# Minibinder design review: a DUF4160 domain-containing protein

The target was a DUF4160 domain-containing protein from Cytophagales.

Target sequence: MPTVALLDGIKIEIFFRDHVPPHIHATSAEHEVLIVIEDGSIYEGSLPRKQLRIAVEYVQNNRTKLLDIWEKYNQK

Starting binder: GEEEERELESAFADFSFSVQNLIVINDGDEETVDKAYRYIVSFKRRLEREAEKSGGGGEVVARILRKLIRIINNILMLLDDDEAKIFRAKIKNF

Structure prediction before any mutation:
Amino acid sequence: MPTVALLDGIKIEIFFRDHVPPHIHATSAEHEVLIVIEDGSIYEGSLPRKQLRIAVEYVQNNRTKLLDIWEKYNQK
Amino acid sequence: GEEEERELESAFADFSFSVQNLIVINDGDEETVDKAYRYIVSFKRRLEREAEKSGGGGEVVARILRKLIRIINNILMLLDDDEAKIFRAKIKNF
């Protein structure tokens, strides 16, 4: 199950067999952003600023947990 | 060595989150753009010191420089046209 968190209508997912660098998908309504777990940078996409802030803060506060999940879902 | 490389990568991550939070939280006014620029300059100076100190750390520094360029592009995407002009002017000599 790729969903790792639900935050005020923002769905945070880590997919199986996804491309590097390790990242999460944050989806809110019709918007989707890919955030690099290591440093919080935006790899692709966008969210409105309030939702983007929530997603980036979540990544910052949960970096180790998210990297562990990434490894489980994307290891060889 | 390896410990110094890990410390540099960790410092970049902290810097990256700090800049992202700054730009995303604020409306991108001139004060915010200037502060973000000062964070970037401060981190670039750290990279320069590490490159001089290590002498052989070029690959780690180059990788982090590429990540720094991504952060700069992220900032430019979040700024409106007027803010972006100010920011581009500040980074012109990078």
């Amino acid at each position: 199950m790729p969903t790792v968190a639900l935050l005020d209508g923002i769905k945070i997912e880590i997919f199986f067999r996804d491309h590097v660098p390790p990242h999460i998908h944050a989806t809110s309504a019709e918007h989707e952003v890919l955030i690099v777990i290591e440093d919080g940078s935006i790899y692709e996409g966008s969210l409105p600023r309030k939702q983007l802030r929530i997603a980036v803060e979540y990544v910052q506060n949960n970096r180790t947990k998210l990297l562990d999940i990434w490894e489980k879902y994307n290891q060889k | 060595g390896e410990e110094e490389e890990r410390e540099l990568e960790s410092a970049f991550a902290d810097f990256s989150f700090s800049v992202q939070n700054l730009i995303v939280i604020n409306d991108g006014d001139e004060e915010t753009v200037d502060k973000a620029y000062r964070y970037i300059v401060s981190f670039k100076r750290r990279l320069e010191r590490e490159a001089e100190k290590s002498g052989g750390g070029g690959e780690v520094v180059a990788r982090i420089l590429r990540k720094l360029i991504r952060i700069i592009n992220n900032i430019l995407m979040l700024l409106d046209d007027d803010e972006a002009k100010i920011f581009r002017a500040k980074i012109k000599n990078f």

All structures and binding outcomes here are predictions, with no experimental measurements behind them.

## Helix 1 against the target's acidic loop and helix

The first design put arginine in place of Phe17 and tryptophan in place of Val24, and the binder ended up with worse predicted binding than at the start. Phe17 had rested between the target's Glu38–Gly40 loop and its helical Val56, Val59 and Gln60, while Val24 lay against target Leu52 and Arg53. The variant could not be placed reliably, so the new charge and the added bulk were both only possible causes.

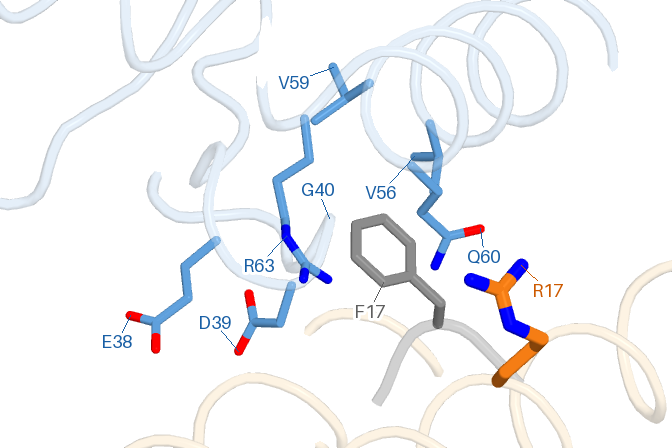
Arginine in place of Phe17 near target Asp39, Val56 and Gln60, with the old side chain gray, the new one orange and target residues blue. Here and below, any dashes link polar atoms that lie close in one sampled model; the discussion ignores those that don't recur across predictions.

With glutamate in place of Ala13 and methionine in place of Phe17, the binder was predicted to grip the target worse than the starting design. Ala13 had sat against target Asp39, where another carboxylate might be repelled, and methionine gave up a rigid ring. No dependable binding geometry emerged to distinguish these explanations.

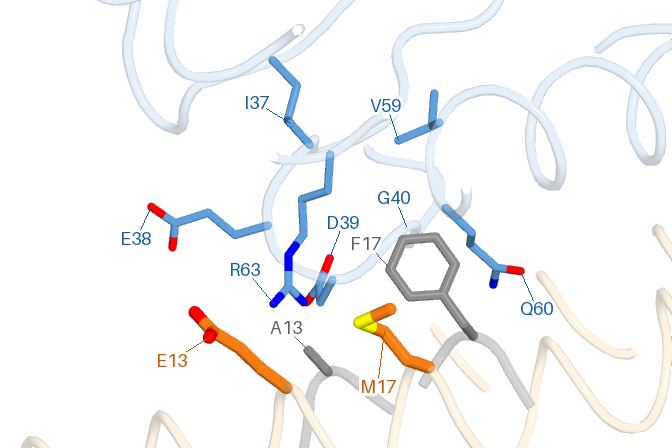
Methionine in place of Phe17 and glutamate in place of Ala13, with target Glu38, Asp39 and Arg63.

With histidine in place of Ala13 and tryptophan in place of Asn74, the modeled complex seemed more loosely bound. Asn74, on binder helix 3, had hydrogen-bonded to the backbone of target Ile42, a bond that a bulky indole would struggle to reproduce. Histidine also added bulk beside target Asp39. The variant's position was uncertain, and the starting design remained the current lead.

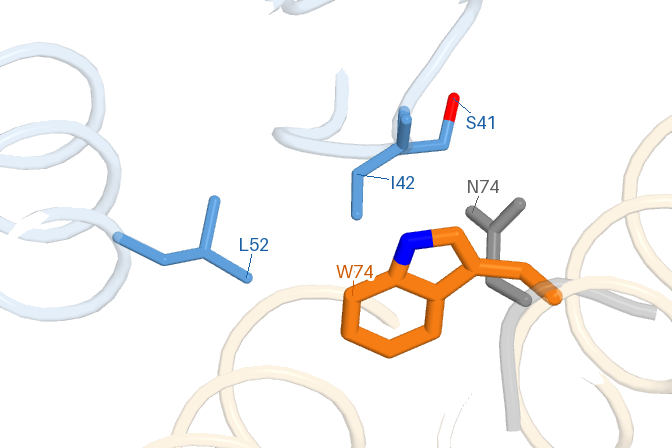
Tryptophan in place of Asn74, laid onto the earlier pose beside target Ser41, Ile42 and Leu52.

For the design with glutamine in place of Phe17 and serine in place of Asn21, affinity was estimated to be close to that of the current lead. Gln17 only grazed the target, and Ser21 held target Gln60 through a backbone hydrogen bond instead of the asparagine's bond. New hydrogen bonds, including binder Gln20 to the backbone of target Asp39, may have offset the lost ring packing. Neither mutation was kept.

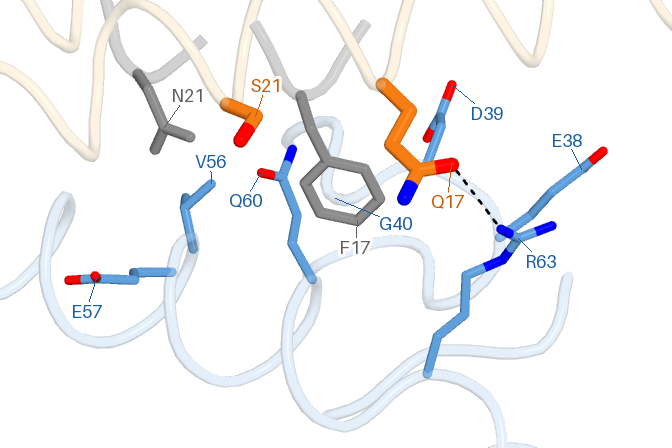
Glutamine in place of Phe17 and serine in place of Asn21, with target Asp39, Val56 and Gln60.

Taken as a pair, tyrosine in place of Phe17 and leucine in place of Asn21 appeared to favor binding in the model. Tyr17 retained most of the ring packing and added hydrogen bonds to the backbone of target Ile37 and Gly40, suiting a site that is partly nonpolar and partly polar. Leu21 traded the bond to target Gln60 for packing against Val56 and Glu57, and binder Asp14 gained a salt bridge to target Arg63. This became the current lead, with neither mutation's share isolated.

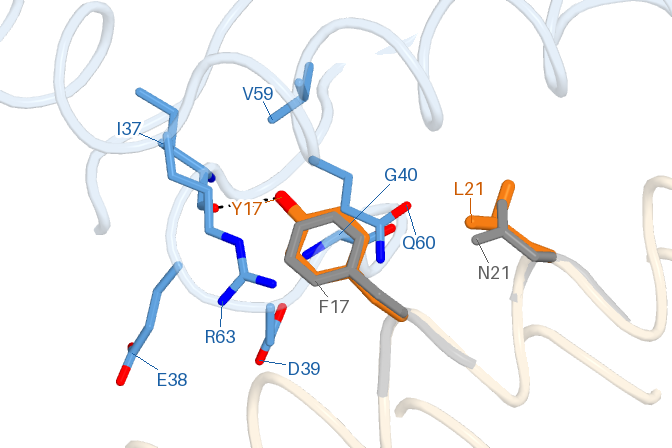
Tyrosine in place of Phe17 and leucine in place of Asn21, with target Ile37, Gly40 and Gln60.

The modeled complex suggested that isoleucine in place of Val24 and leucine in place of Ile40 tightened binding relative to the current lead. Ile24 met target Leu52 and Arg53 as valine had, perhaps more snugly with its extra carbon. Binder position 40, in helix 2, had no lasting target contact before or after. Binder Gln20 also gained hydrogen bonds to the backbone of target Asp39 and Gly40. Both mutations were carried forward.

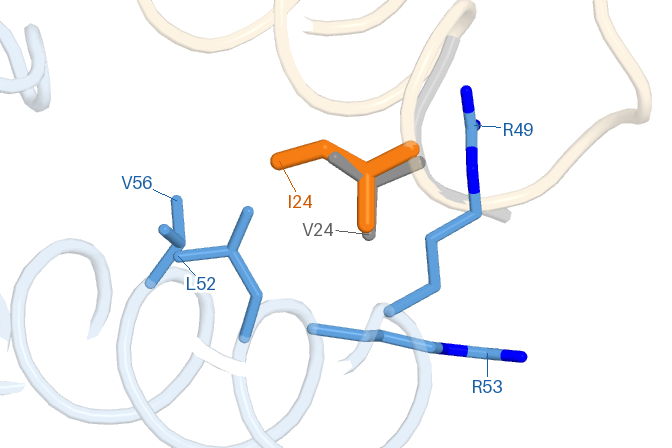
Isoleucine in place of Val24, with target Arg49, Leu52, Arg53 and Val56.

## Helix 3 and the edge near target Arg49

As for arginine in place of Lys67, tyrosine in place of Ile69 and valine in place of Ile71, the binder ended up with better predicted binding, and all three were kept. The salt bridge from position 67 moved from target Glu38 to Asp39, which arginine's broad charged group may have reached more comfortably. Val71 had less contact with target Ser41 than isoleucine, and position 69 stayed out of steady contact. The new charge pairing was a plausible contributor, but was not tested alone.

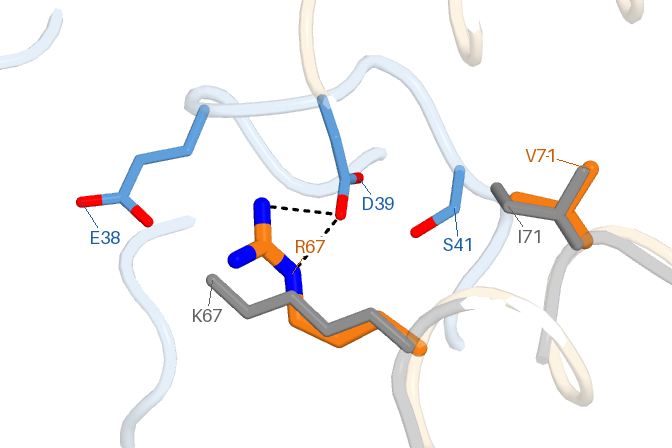
Arginine in place of Lys67 and valine in place of Ile71, with target Glu38, Asp39 and Ser41.

With glutamate in place of Leu79 and glutamine in place of Glu83, the binder was expected to hold the target less well, and the pair was dropped. Both original residues had only brushed target Arg49, and neither replacement engaged the target consistently. Farther away, binder Tyr17 and Gln20 lost their bonds to the backbone of target Gly40, although Tyr17 gained one to that of Asp39. The local contacts did not explain the decline.

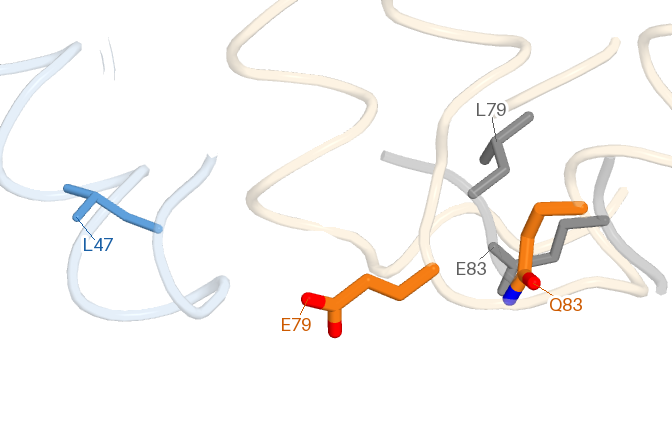
Glutamate in place of Leu79 and glutamine in place of Glu83, with the old binder laid onto the new pose near target Leu47.

With serine in place of Asn26 and lysine in place of Ile72, the computed complex seemed more tightly bound, and this design became the current lead. Ser26 preserved the binder loop's backbone hydrogen bond to target Arg49, and position 72 made no persistent target contact in either form. Binder Tyr17 gained a main-chain bond with target Asp39, while binder Gln20 lost its bond to target Gly40. This exchange offered no clear reason for the gain.

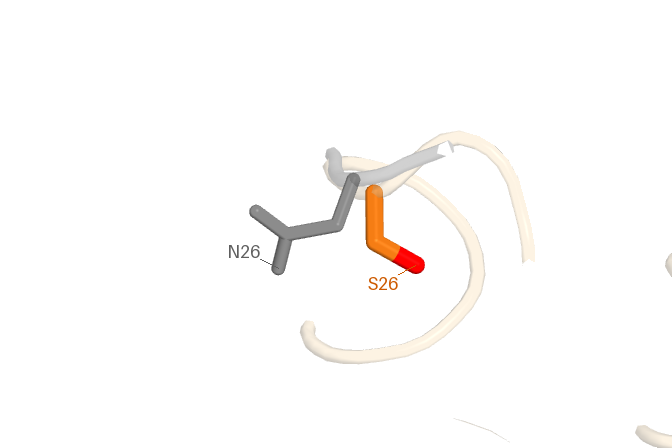
Serine in place of Asn26, with no target residue close enough to be drawn.

## Helices 1 and 3 along the target's Ile37–Tyr43 loop

With glycine in place of Tyr17 and tyrosine in place of Ile23, the variant's affinity was estimated to be far lower than that of the current lead. Glycine removed the ring lying between the target's loop and helix, along with its hydroxyl, and may also have destabilized binder helix 1. Ile23 had made only glancing contact with target Arg49. Losing Tyr17 was therefore the likelier cause, though the model gave no trustworthy arrangement to inspect.

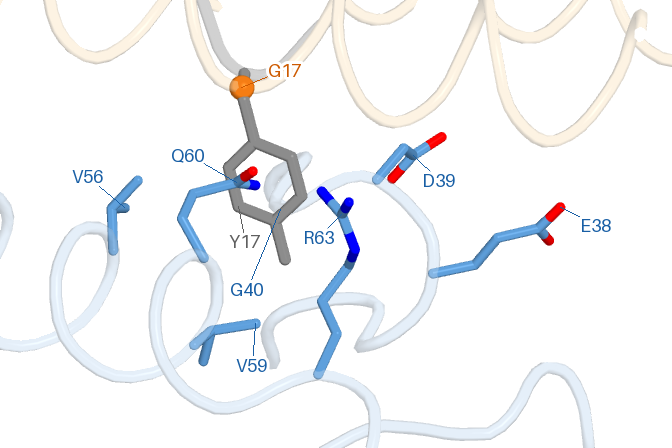
Glycine in place of Tyr17, with target Asp39, Gly40, Val56, Val59 and Gln60.

Taken together, glutamine in place of Arg70 and tyrosine in place of Leu78 appeared to disfavor predicted binding strongly. Arg70 had lain against target Ser41 and Tyr43, whereas Gln70 hydrogen-bonded to the backbone of Ile42. Tyr78 still touched target Ile42 and reached Leu52, but lacked Leu78's backbone hydrogen bond to target Arg49. The new contacts apparently did not make up for those lost, and the current lead stood.

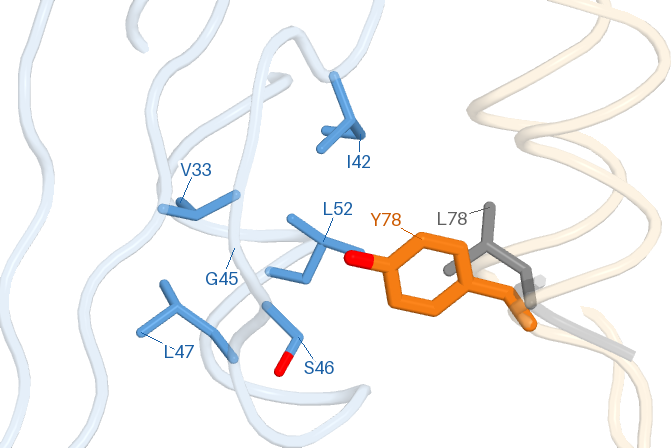
Tyrosine in place of Leu78, with target Ile42, Leu47 and Leu52.

The modeled complex suggested that arginine in place of Ala13 and leucine in place of Gln20 tightened binding. Where alanine had scarcely reached the target, Arg13 formed a salt bridge with target Glu38 and lay against both it and Arg63, despite the latter's like charge. Leu20 settled against target Ser41, which glutamine had only skimmed. Charge pairing and closer packing may both have helped, and the two mutations joined the current lead.

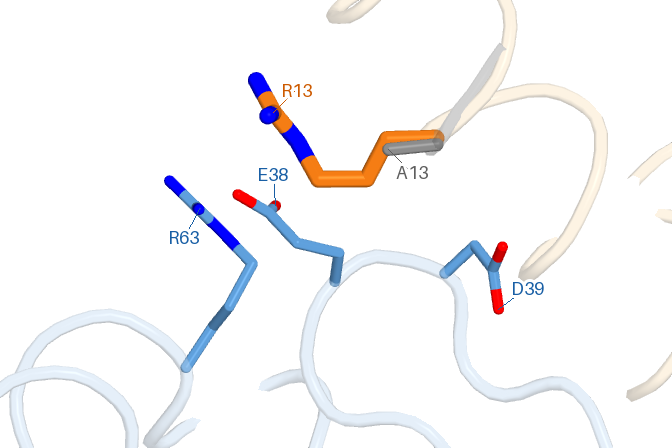
Arginine in place of Ala13, with target Glu38, Asp39 and Arg63.

As for asparagine in place of Leu21 and glutamine in place of Arg67, the binder ended up binding worse in the prediction. Asn21 regained its hydrogen bond to target Gln60 but gave up the packing against Val56 and Glu57. Neutral Gln67 could not keep the salt bridge to target Asp39, and binder Arg13 also lost its bridge to target Glu38. Either the packing or the charge pairs could have accounted for the decline, and neither mutation was retained.

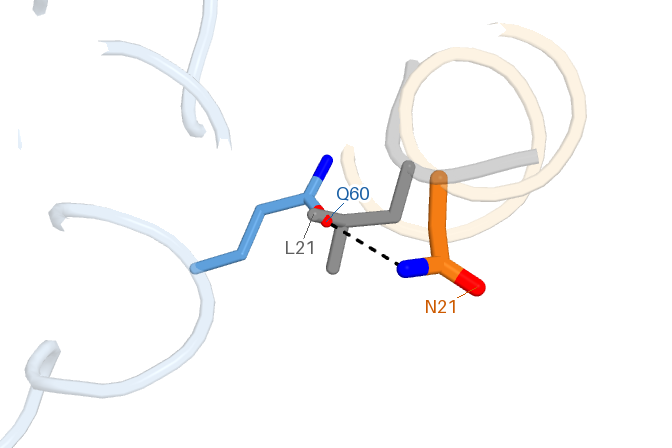
Asparagine in place of Leu21, with the old binder laid onto the new pose beside target Gln60.

With tyrosine in place of Arg70 and glutamate in place of Leu78, the binder was predicted to grip the target far worse than the current lead. The mutations altered the residues that had rested against target Ser41 and Tyr43 and bonded to Arg49, and no reliable complex resulted. Changing this pair had again been very costly, but because the positions always changed together, either could have been the sensitive one.

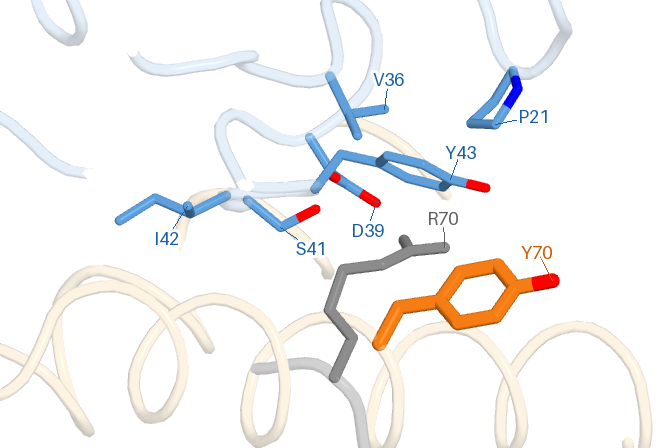
Tyrosine in place of Arg70, laid onto the earlier pose near target Ser41, Ile42 and Tyr43.

With tyrosine in place of Arg13 and lysine in place of Tyr17, the modeled complex seemed more loosely bound than the current lead. Tyr13 touched target Glu38 and Asp39 but could form no salt bridge. Lys17 kept contact with target Asp39 and Gln60, yet lost the bonds to Ile37 and Gly40 and the packing against Val56 and Val59. The binder also shifted on the target, suggesting that the original pair had helped to position helix 1.

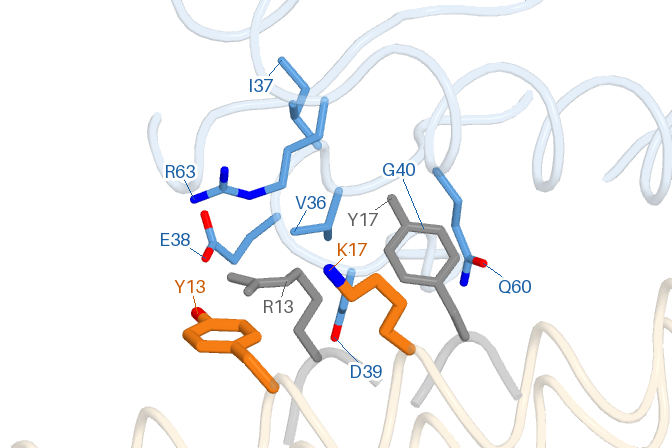
Lysine in place of Tyr17 and tyrosine in place of Arg13, with target Ile37, Glu38, Asp39 and Gln60.

For the design with alanine in place of Leu21 and serine in place of Asn74, affinity was estimated to be lower than that of the current lead. Ser74 preserved both the packing against target Ile42 and the hydrogen bond to its backbone. Ala21 no longer reached target Val56 and Glu57, and binder Tyr17 lost contact with target Val56 and Val59 as well as its bond to Gly40. This pointed tentatively to position 21, where leucine may have supported the tyrosine one helical turn away.

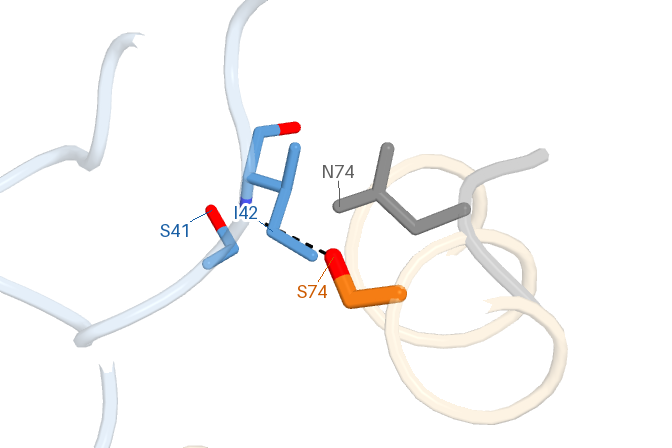
Serine in place of Asn74, with target Ser41 and Ile42.

## The whole interface

The best design was the one that introduced Arg13 and Leu20. It also carried Tyr17, Leu21, Ile24, Ser26, Leu40, Arg67, Tyr69, Val71 and Lys72 from earlier leads. Its predicted binding was far better than the starting binder's, and its interface was modeled with confidence.

Final binder: GEEEERELESAFRDFSYSVLLLIIISDGDEETVDKAYRYLVSFKRRLEREAEKSGGGGEVVARILRRLYRVKNNILMLLDDDEAKIFRAKIKNF

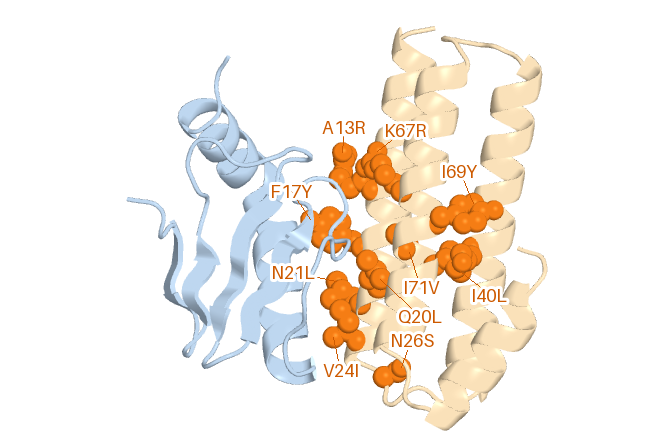
The whole final complex, with the target pale blue, the binder pale orange and side chains that differ from the start as orange spheres.

On binder helix 1, the predictions favored tyrosine at position 17, able both to pack against target Val56 and Val59 and to hydrogen-bond to the Ile37 and Gly40 backbone. Beside it they favored aliphatic side chains: leucine at 20 against target Ser41, leucine at 21 against Val56 and Glu57, and isoleucine at 24 against Leu52 and Arg53.

For the target's acidic Glu38 and Asp39, they favored arginines at binder positions 13 and 67. Helix 3 fared best with Arg70 against target Ser41 and Tyr43, a small polar side chain at 74 bonding to the backbone of target Ile42, and Leu78 beside target Arg49.

The predictions argued most strongly against replacing binder Arg70 and Leu78 together, and against the design with glycine at 17. Designs with a positive charge or methionine at 17, glutamate or a ring at 13, asparagine or alanine instead of Leu21, glutamine at 67, or tryptophan at 24 or 74 also fared worse. Every mutation came with at least one other, so these preferences are best supported in the combinations modeled.